# Antibody mutants against a Microbotryum Cx9C protein

The target is Cx9C motif-containing protein 4, mitochondrial, from Microbotryum.

Target sequence: MAVSDNPPCQSEACAIQDCLMAKNYQETQCQDVIDRLYQCCEKMIKQNGTSTACPKPSVVDRKLREIKERK

Starting Fv, numbered sequentially along each chain: VH: EVQLVESGGGLVQPKGSLKLSCAASGFTFDDYSMNWVRQAPGKGLEWVARILSELFLGVTYYADSVKDRFTISRDDSQSMLYLQMNNLKTEDTAMYYCVRYHYDYWGQGTSVTVSS VL: DIQMTQSPASLSASVGETVTITCRASGNIDEYLAWFQQKQGKSPQLLVYNADNLADGVPSRFSGSGSGTQYSLKINSLQPEDFGSYYCQHRYGKPKTFGGGTKLEIK

In silico complex, binder last:
Amino acid sequence: MAVSDNPPCQSEACAIQDCLMAKNYQETQCQDVIDRLYQCCEKMIKQNGTSTACPKPSVVDRKLREIKERK
Amino acid sequence: EVQLVESGGGLVQPKGSLKLSCAASGFTFDDYSMNWVRQAPGKGLEWVARILSELFLGVTYYADSVKDRFTISRDDSQSMLYLQMNNLKTEDTAMYYCVRYHYDYWGQGTSVTVSS
Amino acid sequence: DIQMTQSPASLSASVGETVTITCRASGNIDEYLAWFQQKQGKSPQLLVYNADNLADGVPSRFSGSGSGTQYSLKINSLQPEDFGSYYCQHRYGKPKTFGGGTKLEIK
């Protein structure tokens, strides 16, 4: 995960665009790439950082709980 | 229940500007991609623009007919969707619908008339 | 961009009849196709998504089918409330293009 990016997690955010293009803009087919972005954003937040490549912290926190509850 | 309520339509002259609003309620707005769809009087449906949810970082897409003139935006804290329409043309005259993600919920629409 | 051709443009039928409306895409849309009903003076309502999945609350007399470039909406045993306009929409790629519509009228 690229918390060392500038901005942090930019590689993961860019991968979302790559996935949308590859999957003909089928948003539901990009869940794995989305999960990786949220994992990167969690790591960045734990290091007291911020990034324009990340959603708002409240959204990150909510979605990470949802990912944890997924089977 | 899901509700979508559009406002801000009206009569405007060509080359003018207008901003449409859509108030959303009954669902977690920031989880949903949103659309504007329009229908000219007596005509079919035309997709105008889409803004993805914050999960997809709010990426936007536009129909070619409105690209560079219209801007879709959202305010997730207020559960609001917007359409800023600039350099309006008579061809933009239509009922404008606020539409949720899978097109499963539509507002009642707001009417825009572009006329001299 | 993928173009949608919907046929027929208008259709007259009687209550109790079965009708079929078709959409042809100019390229493969991989079953990313939806059907909508719009009654006079009302907003459209979703009937079918992903070619053959009924939306919640839609009567089972509606069915969608198709693949590749050819898709159909079938309405069995027409009811008075089914008259109105019908639209297909592809969701393949960035544009979410609608077909031209079919006006279904009582005979």

All structures are computed, and every effect on binding is a prediction drawn from them, not a measurement.

## Light Y92W

Light Y92 rests against target N24 and hydrogen-bonds to it. Seemingly, the Y92W mutant's predicted affinity is lower than that of the starting design. Its placement on the target is uncertain, perhaps because the larger indole fits poorly beside N24.

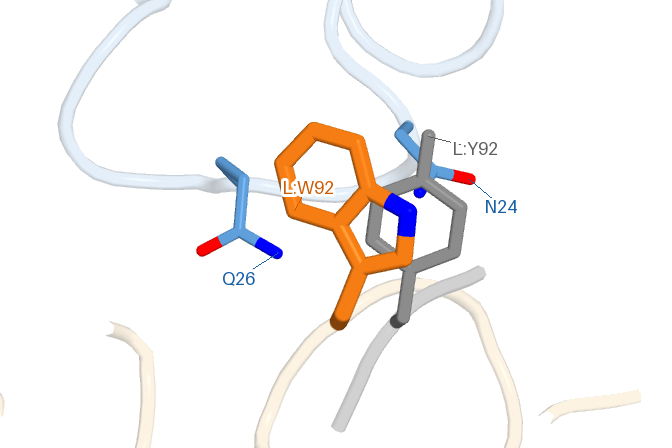
Light Y92W near target N24 and Q26, with the old side chain gray, the new one orange and target residues blue. Dashes in these pictures mark polar contacts in a single prediction; a bond that most other predictions lack is treated as absent in the text.

## Heavy D31S + S33D + L55G + F56A

Heavy D31 forms salt bridges with target R62 and K63, and heavy S33 hydrogen-bonds to target E27. Heavy L55 touches target Y38 and K63, and heavy F56 touches target L20, E27 and I34. Under these mutations, computed affinity moves sharply downward, and no reliable binding mode emerges. Lost hydrophobic bulk and a new carboxylate near target E27 are both plausible causes.

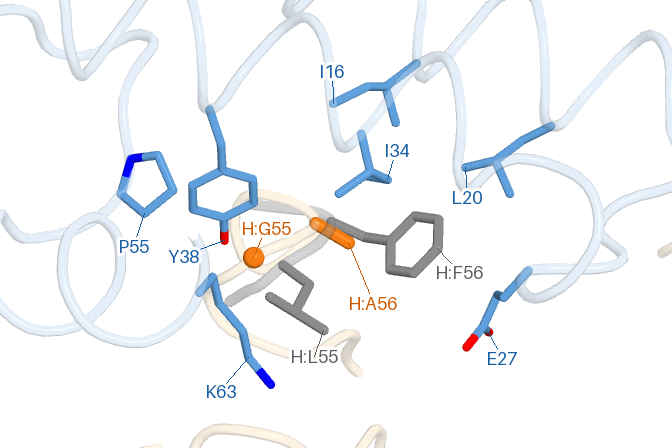
Heavy F56A and L55G, overlaid on the earlier pose, with target L20, I34 and Y38.

## Heavy L55D + H102L

Heavy L55 lies against target Y38 and K63, while heavy H102 has no lasting target contact. The L55D + H102L change helps predicted binding, and this mutant becomes the running best. Heavy D55 touches target I34, hydrogen-bonds to Y38 and forms a salt bridge with K63. A carboxylate probably suits the neighboring hydroxyl and amine better than leucine does. Heavy L102 also lacks steady contact, but an indirect contribution remains possible.

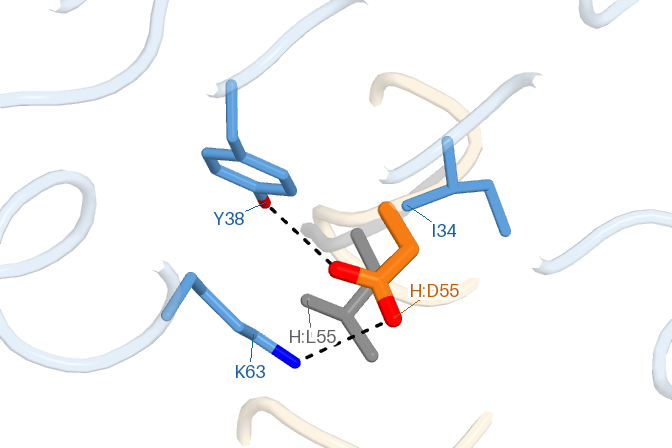
Heavy L55D with target I34, Y38 and K63.

## Heavy E54V

In the running best, heavy E54 touches target P55. Introduce E54V and the model gives a large improvement in binding, so the mutation is kept. The valine contacts both target P55 and V59. It likely matches this nonpolar patch while avoiding the cost of partly burying a charge.

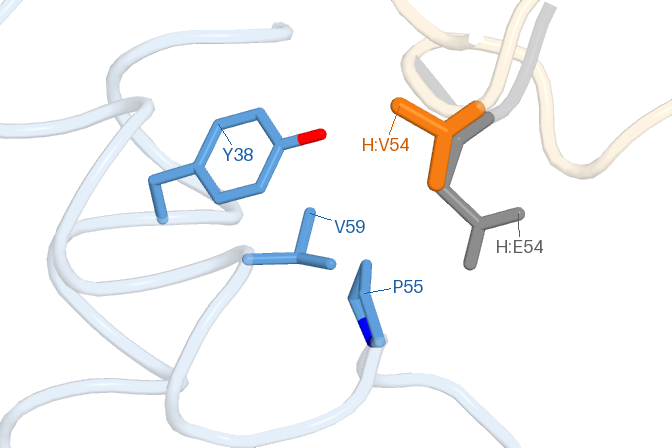
Heavy E54V with target Y38, P55 and V59.

## Heavy S33D + F56I + L57I + light K94R

Heavy S33 hydrogen-bonds to target E27, and heavy F56 now sits among target I16, L20, E27, C30 and I34. Heavy L57 touches target A13, and light K94 touches target Y25. After these mutations, the binder is expected to bind far more loosely, and its orientation is unresolved. Heavy D33 may repel target E27, and isoleucine may not fill the aromatic ring's space.

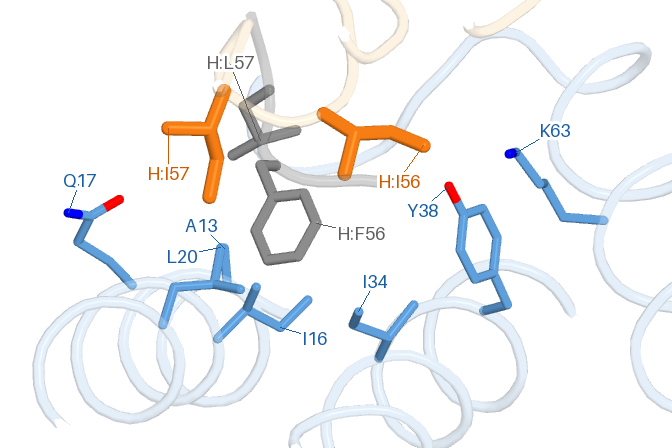
Heavy F56I and L57I with target A13, I16, L20 and I34.

## Heavy S33Q + R50L + light Y32T + R91G

Heavy S33 and R50 hold target E27 by a hydrogen bond and a salt bridge. Light Y32 touches target Q26 and hydrogen-bonds to Q29, while the light R91 backbone bonds to target Q26. Applied to the running best, this set strongly disfavors modeled binding. No dependable complex results. Stripping target E27 of its usual polar partners is a likely contributor, though no mutation is isolated.

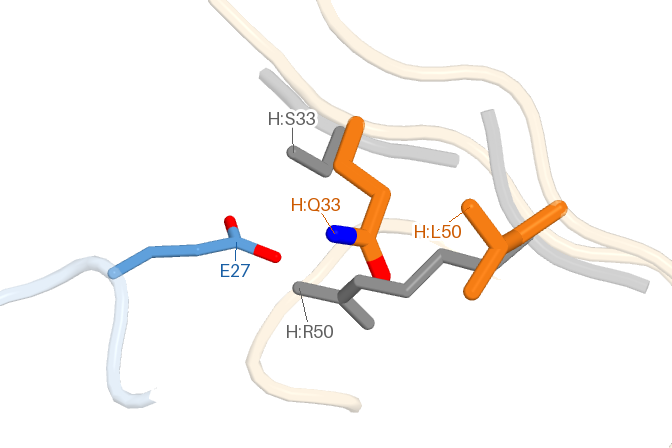
Heavy S33Q and R50L, overlaid on the earlier pose, with target E27.

## Heavy R50F + L52I + D55S + L57I

Heavy R50 pairs with target E27, which heavy L52 also touches. Heavy D55 engages target I34, Y38 and K63, and heavy L57 meets target A13. This mutant's predicted affinity appears far lower than that of the running best, and it cannot be placed with confidence. Removing the charges that complement target E27 and K63 could explain the loss.

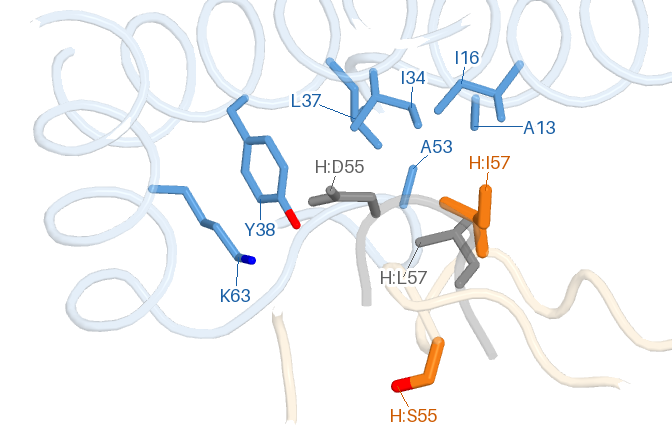
Heavy L57I and D55S with target A13, I34, Y38 and K63.

## Heavy L57V + light G93L

Heavy L57 touches target A13, and light G93 makes a backbone-to-backbone hydrogen bond with target N24. Under L57V + G93L, modeled affinity moves downward. Heavy V57 loses steady contact, and light L93 leans on target N24 without the backbone bond. Heavy Y101 gains contact with target E27. The shorter valine may not reach the target, and the bond may need glycine's flexibility.

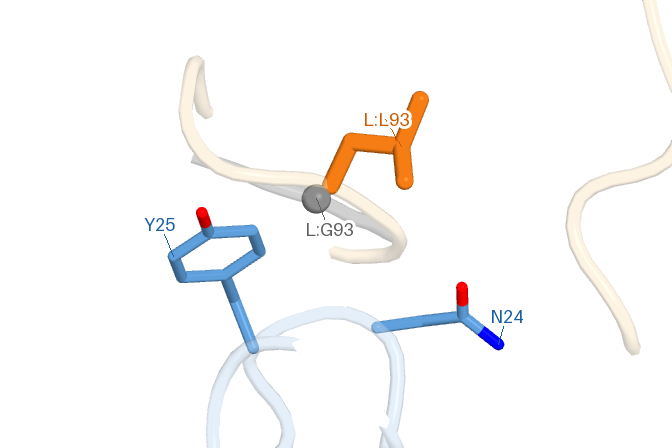
Light G93L with target N24 and Y25.

## Heavy F56M + light G93S

Heavy F56 fills the site formed by target I16, L20, E27, C30 and I34, and light G93 bonds to the target N24 backbone. The F56M + G93S change badly hurts predicted binding. Methionine retains only target L20 and E27, and serine merely grazes target N24 and Q26. Light Y92 trades its contact with target N24 for a backbone hydrogen bond to Q26. An underfilled hydrophobic site and a shifted light-chain loop probably both contribute.

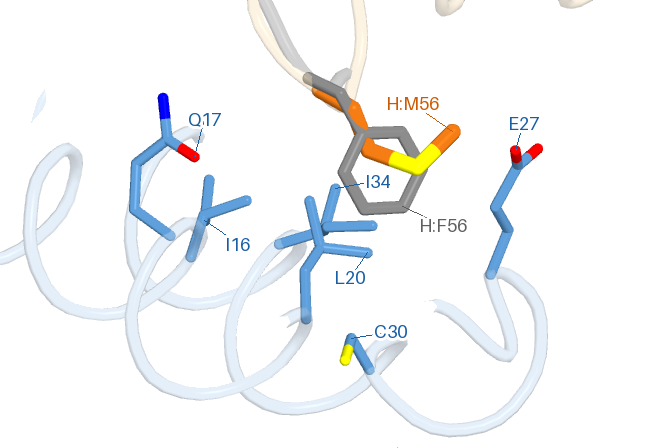
Heavy F56M with target I16, L20, E27, C30 and I34.

## Heavy D31S + L52H + light Y32L + K96L

Heavy D31 pairs with target R62 and K63 near the like-charged E66, and heavy L52 touches target E27. Light Y32 engages target Q26 and Q29, while light K96 brushes target Y25. Introduce these mutations and the prediction is a steep decline in binding.

Heavy S31 makes only a hydrogen bond to target K63. Heavy H52 touches target L20 and hydrogen-bonds to E27, which gains heavy Y101 as a neighbor but loses its salt bridge with heavy R50. Light L32 keeps only target Q26, light L96 has no stable contact, and the light R91 backbone bond disappears. The new hydrogen bonds apparently cannot replace the lost charge pairs.

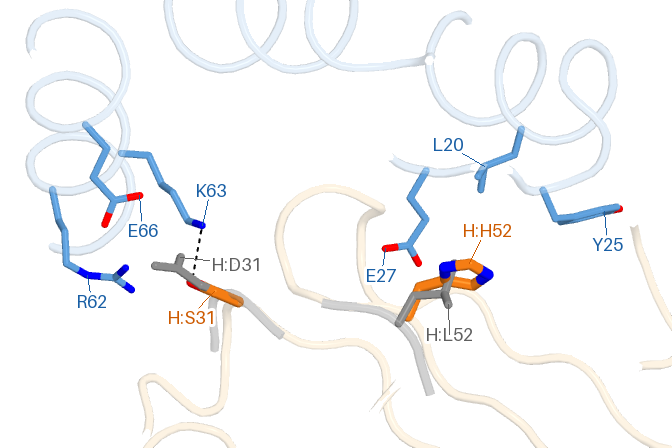
Heavy D31S and L52H with target L20, E27, R62 and K63.

## Heavy S33G + L52F + V59R + light Y92R

Heavy S33 and L52 contact target E27, heavy V59 skims target Q17, and light Y92 rests on target N24. After these mutations, the modeled binder likely binds much more loosely. Heavy F52 reaches target L20, Y25 and E27, and heavy Y101 also meets E27. The arginines at heavy 59 and light 92 hydrogen-bond to target Q17 and N24, respectively. However, heavy G33 loses the bond to target E27, and heavy F56 loses target C30. Added bulk may disturb the central fit despite the extra contacts.

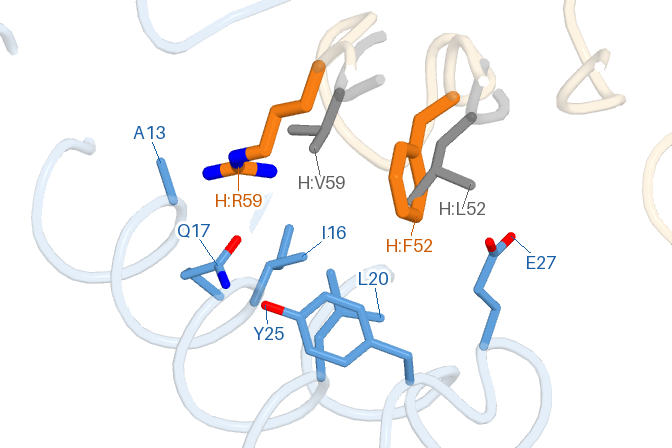
Heavy L52F and V59R with target Q17, L20, Y25 and E27.

## Light Y32D

Light Y32 lies on target Q26 and hydrogen-bonds to Q29. Applied to the running best, Y32D is roughly neutral for predicted binding and is not kept. The aspartate only grazes target Q26, and the light R91 backbone bond is lost, while light Y92 gains contact with target Q26. The lost contacts seem either minor or readily compensated.

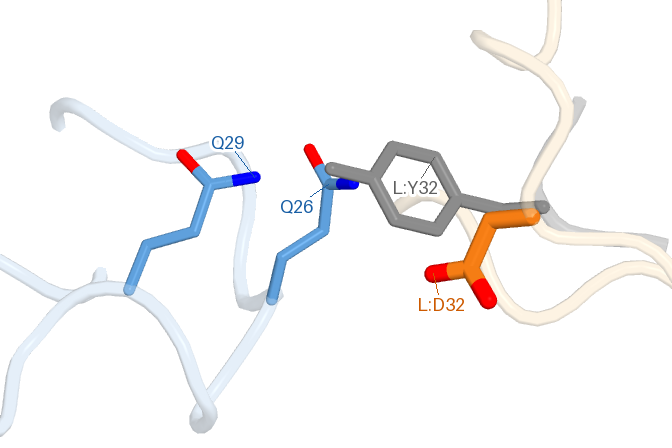
Light Y32D with target Q26 and Q29.

## Heavy L52D + F56N

Heavy L52 touches target E27, and heavy F56 occupies the adjoining hydrophobic site. Compared with the running best, the L52D + F56N mutant seems to have far lower computed affinity. It finds no trustworthy placement. Aspartate likely repels target E27, while asparagine offers little to target I16, L20 and I34.

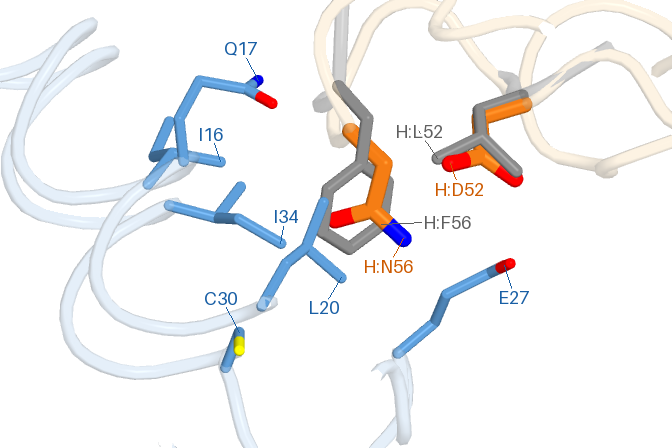
Heavy F56N and L52D, overlaid on the earlier pose, with target I16, L20, E27 and I34.

## Heavy D30E + Y103F + light E31K + Y92K

Heavy D30 forms a salt bridge with target R62, and light Y92 touches target N24. Heavy Y103 and light E31 have no persistent target contact. Under these mutations, predicted affinity moves upward, and all are carried forward. Heavy E30 keeps the salt bridge and light K92 still touches target N24, while the other two remain without steady contact. The contacts do not explain the gain.

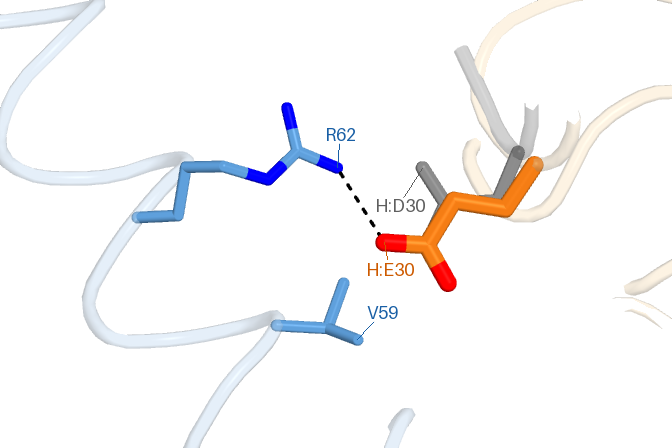
Heavy D30E with target V59 and R62.

## Heavy D55F

Heavy D55 touches target I34, hydrogen-bonds to Y38 and pairs with K63. The D55F change severely hurts modeled binding. Phenylalanine touches the same residues but makes neither polar interaction. Heavy D31 also loses its salt bridge to target K63, and heavy L57 loses a contact with target A53. Together with the earlier leucine, this suggests that the site prefers a small anion to hydrophobic bulk.

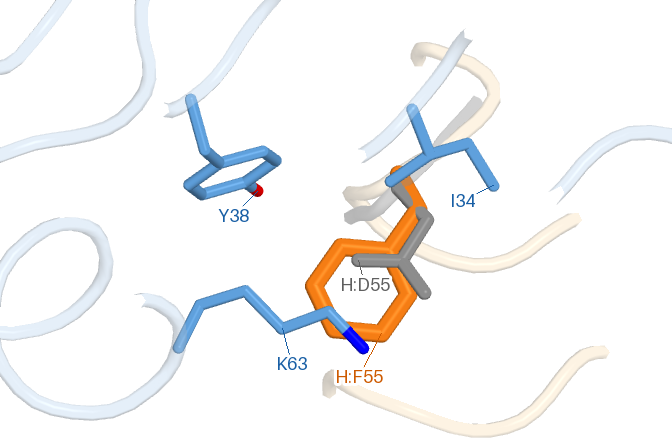
Heavy D55F with target I34, Y38 and K63.

## Light K92S

Light K92 rests against target N24. Introduce K92S and the calculation shows essentially no shift in binding, so lysine stays. Serine only brushes target N24 and Q26, suggesting that neither lysine's length nor its charge matters much here.

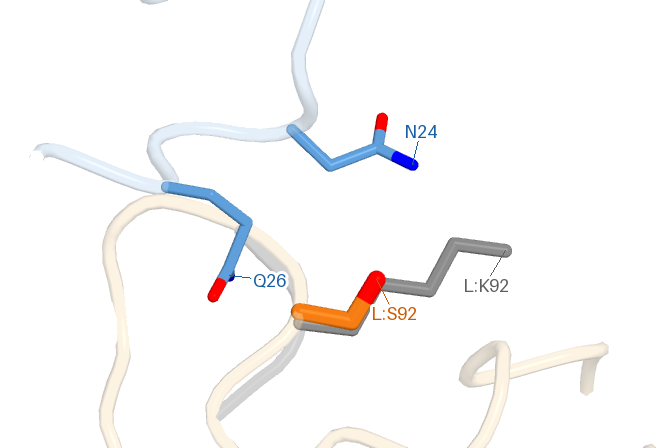
Light K92S with target N24 and Q26.

## Final design and target preferences

The best design carries heavy D30E + E54V + L55D + H102L + Y103F and light E31K + Y92K. It is predicted to bind far better than the starting Fv, with a confidently modeled interface.

Final sequence: VH: EVQLVESGGGLVQPKGSLKLSCAASGFTFEDYSMNWVRQAPGKGLEWVARILSVDFLGVTYYADSVKDRFTISRDDSQSMLYLQMNNLKTEDTAMYYCVRYLFDYWGQGTSVTVSS VL: DIQMTQSPASLSASVGETVTITCRASGNIDKYLAWFQQKQGKSPQLLVYNADNLADGVPSRFSGSGSGTQYSLKINSLQPEDFGSYYCQHRKGKPKTFGGGTKLEIK

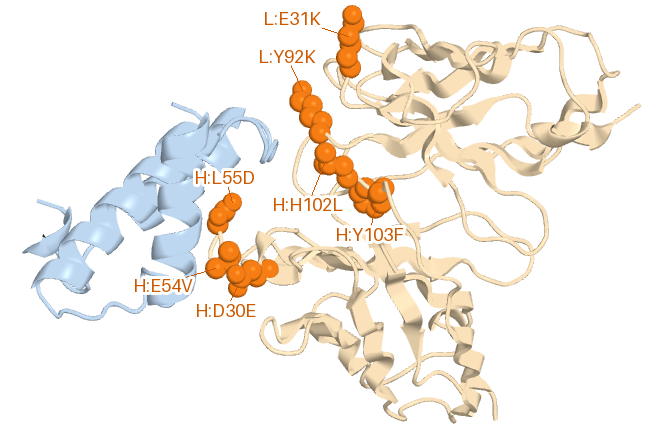
The final complex, with the target pale blue, the binder pale orange and side chains that differ from the start as orange spheres.

The predictions favor an interface centered on the second heavy-chain binding loop. The clearest preferences are valine at heavy 54, against target P55 and V59, and aspartate at heavy 55, facing target Y38 and K63. They also favor keeping heavy F56 among target I16, L20 and I34, heavy S33, R50 and L52 around target E27, and acids at heavy 30 and 31 opposite the basic patch of target R62 and K63. Heavy L57 and light G93 appear worth retaining too. Support for these retained residues comes from contacts and combined mutations, so their individual importance is less certain.

Light 32 tolerates aspartate, and light 92 accepts lysine or serine. The predictions disfavor tryptophan at light 92, glutamate at heavy 54 and an aromatic ring at heavy 55. Less directly, they argue against acids beside target E27, smaller side chains at heavy 56, and added contacts that come at the expense of existing salt bridges.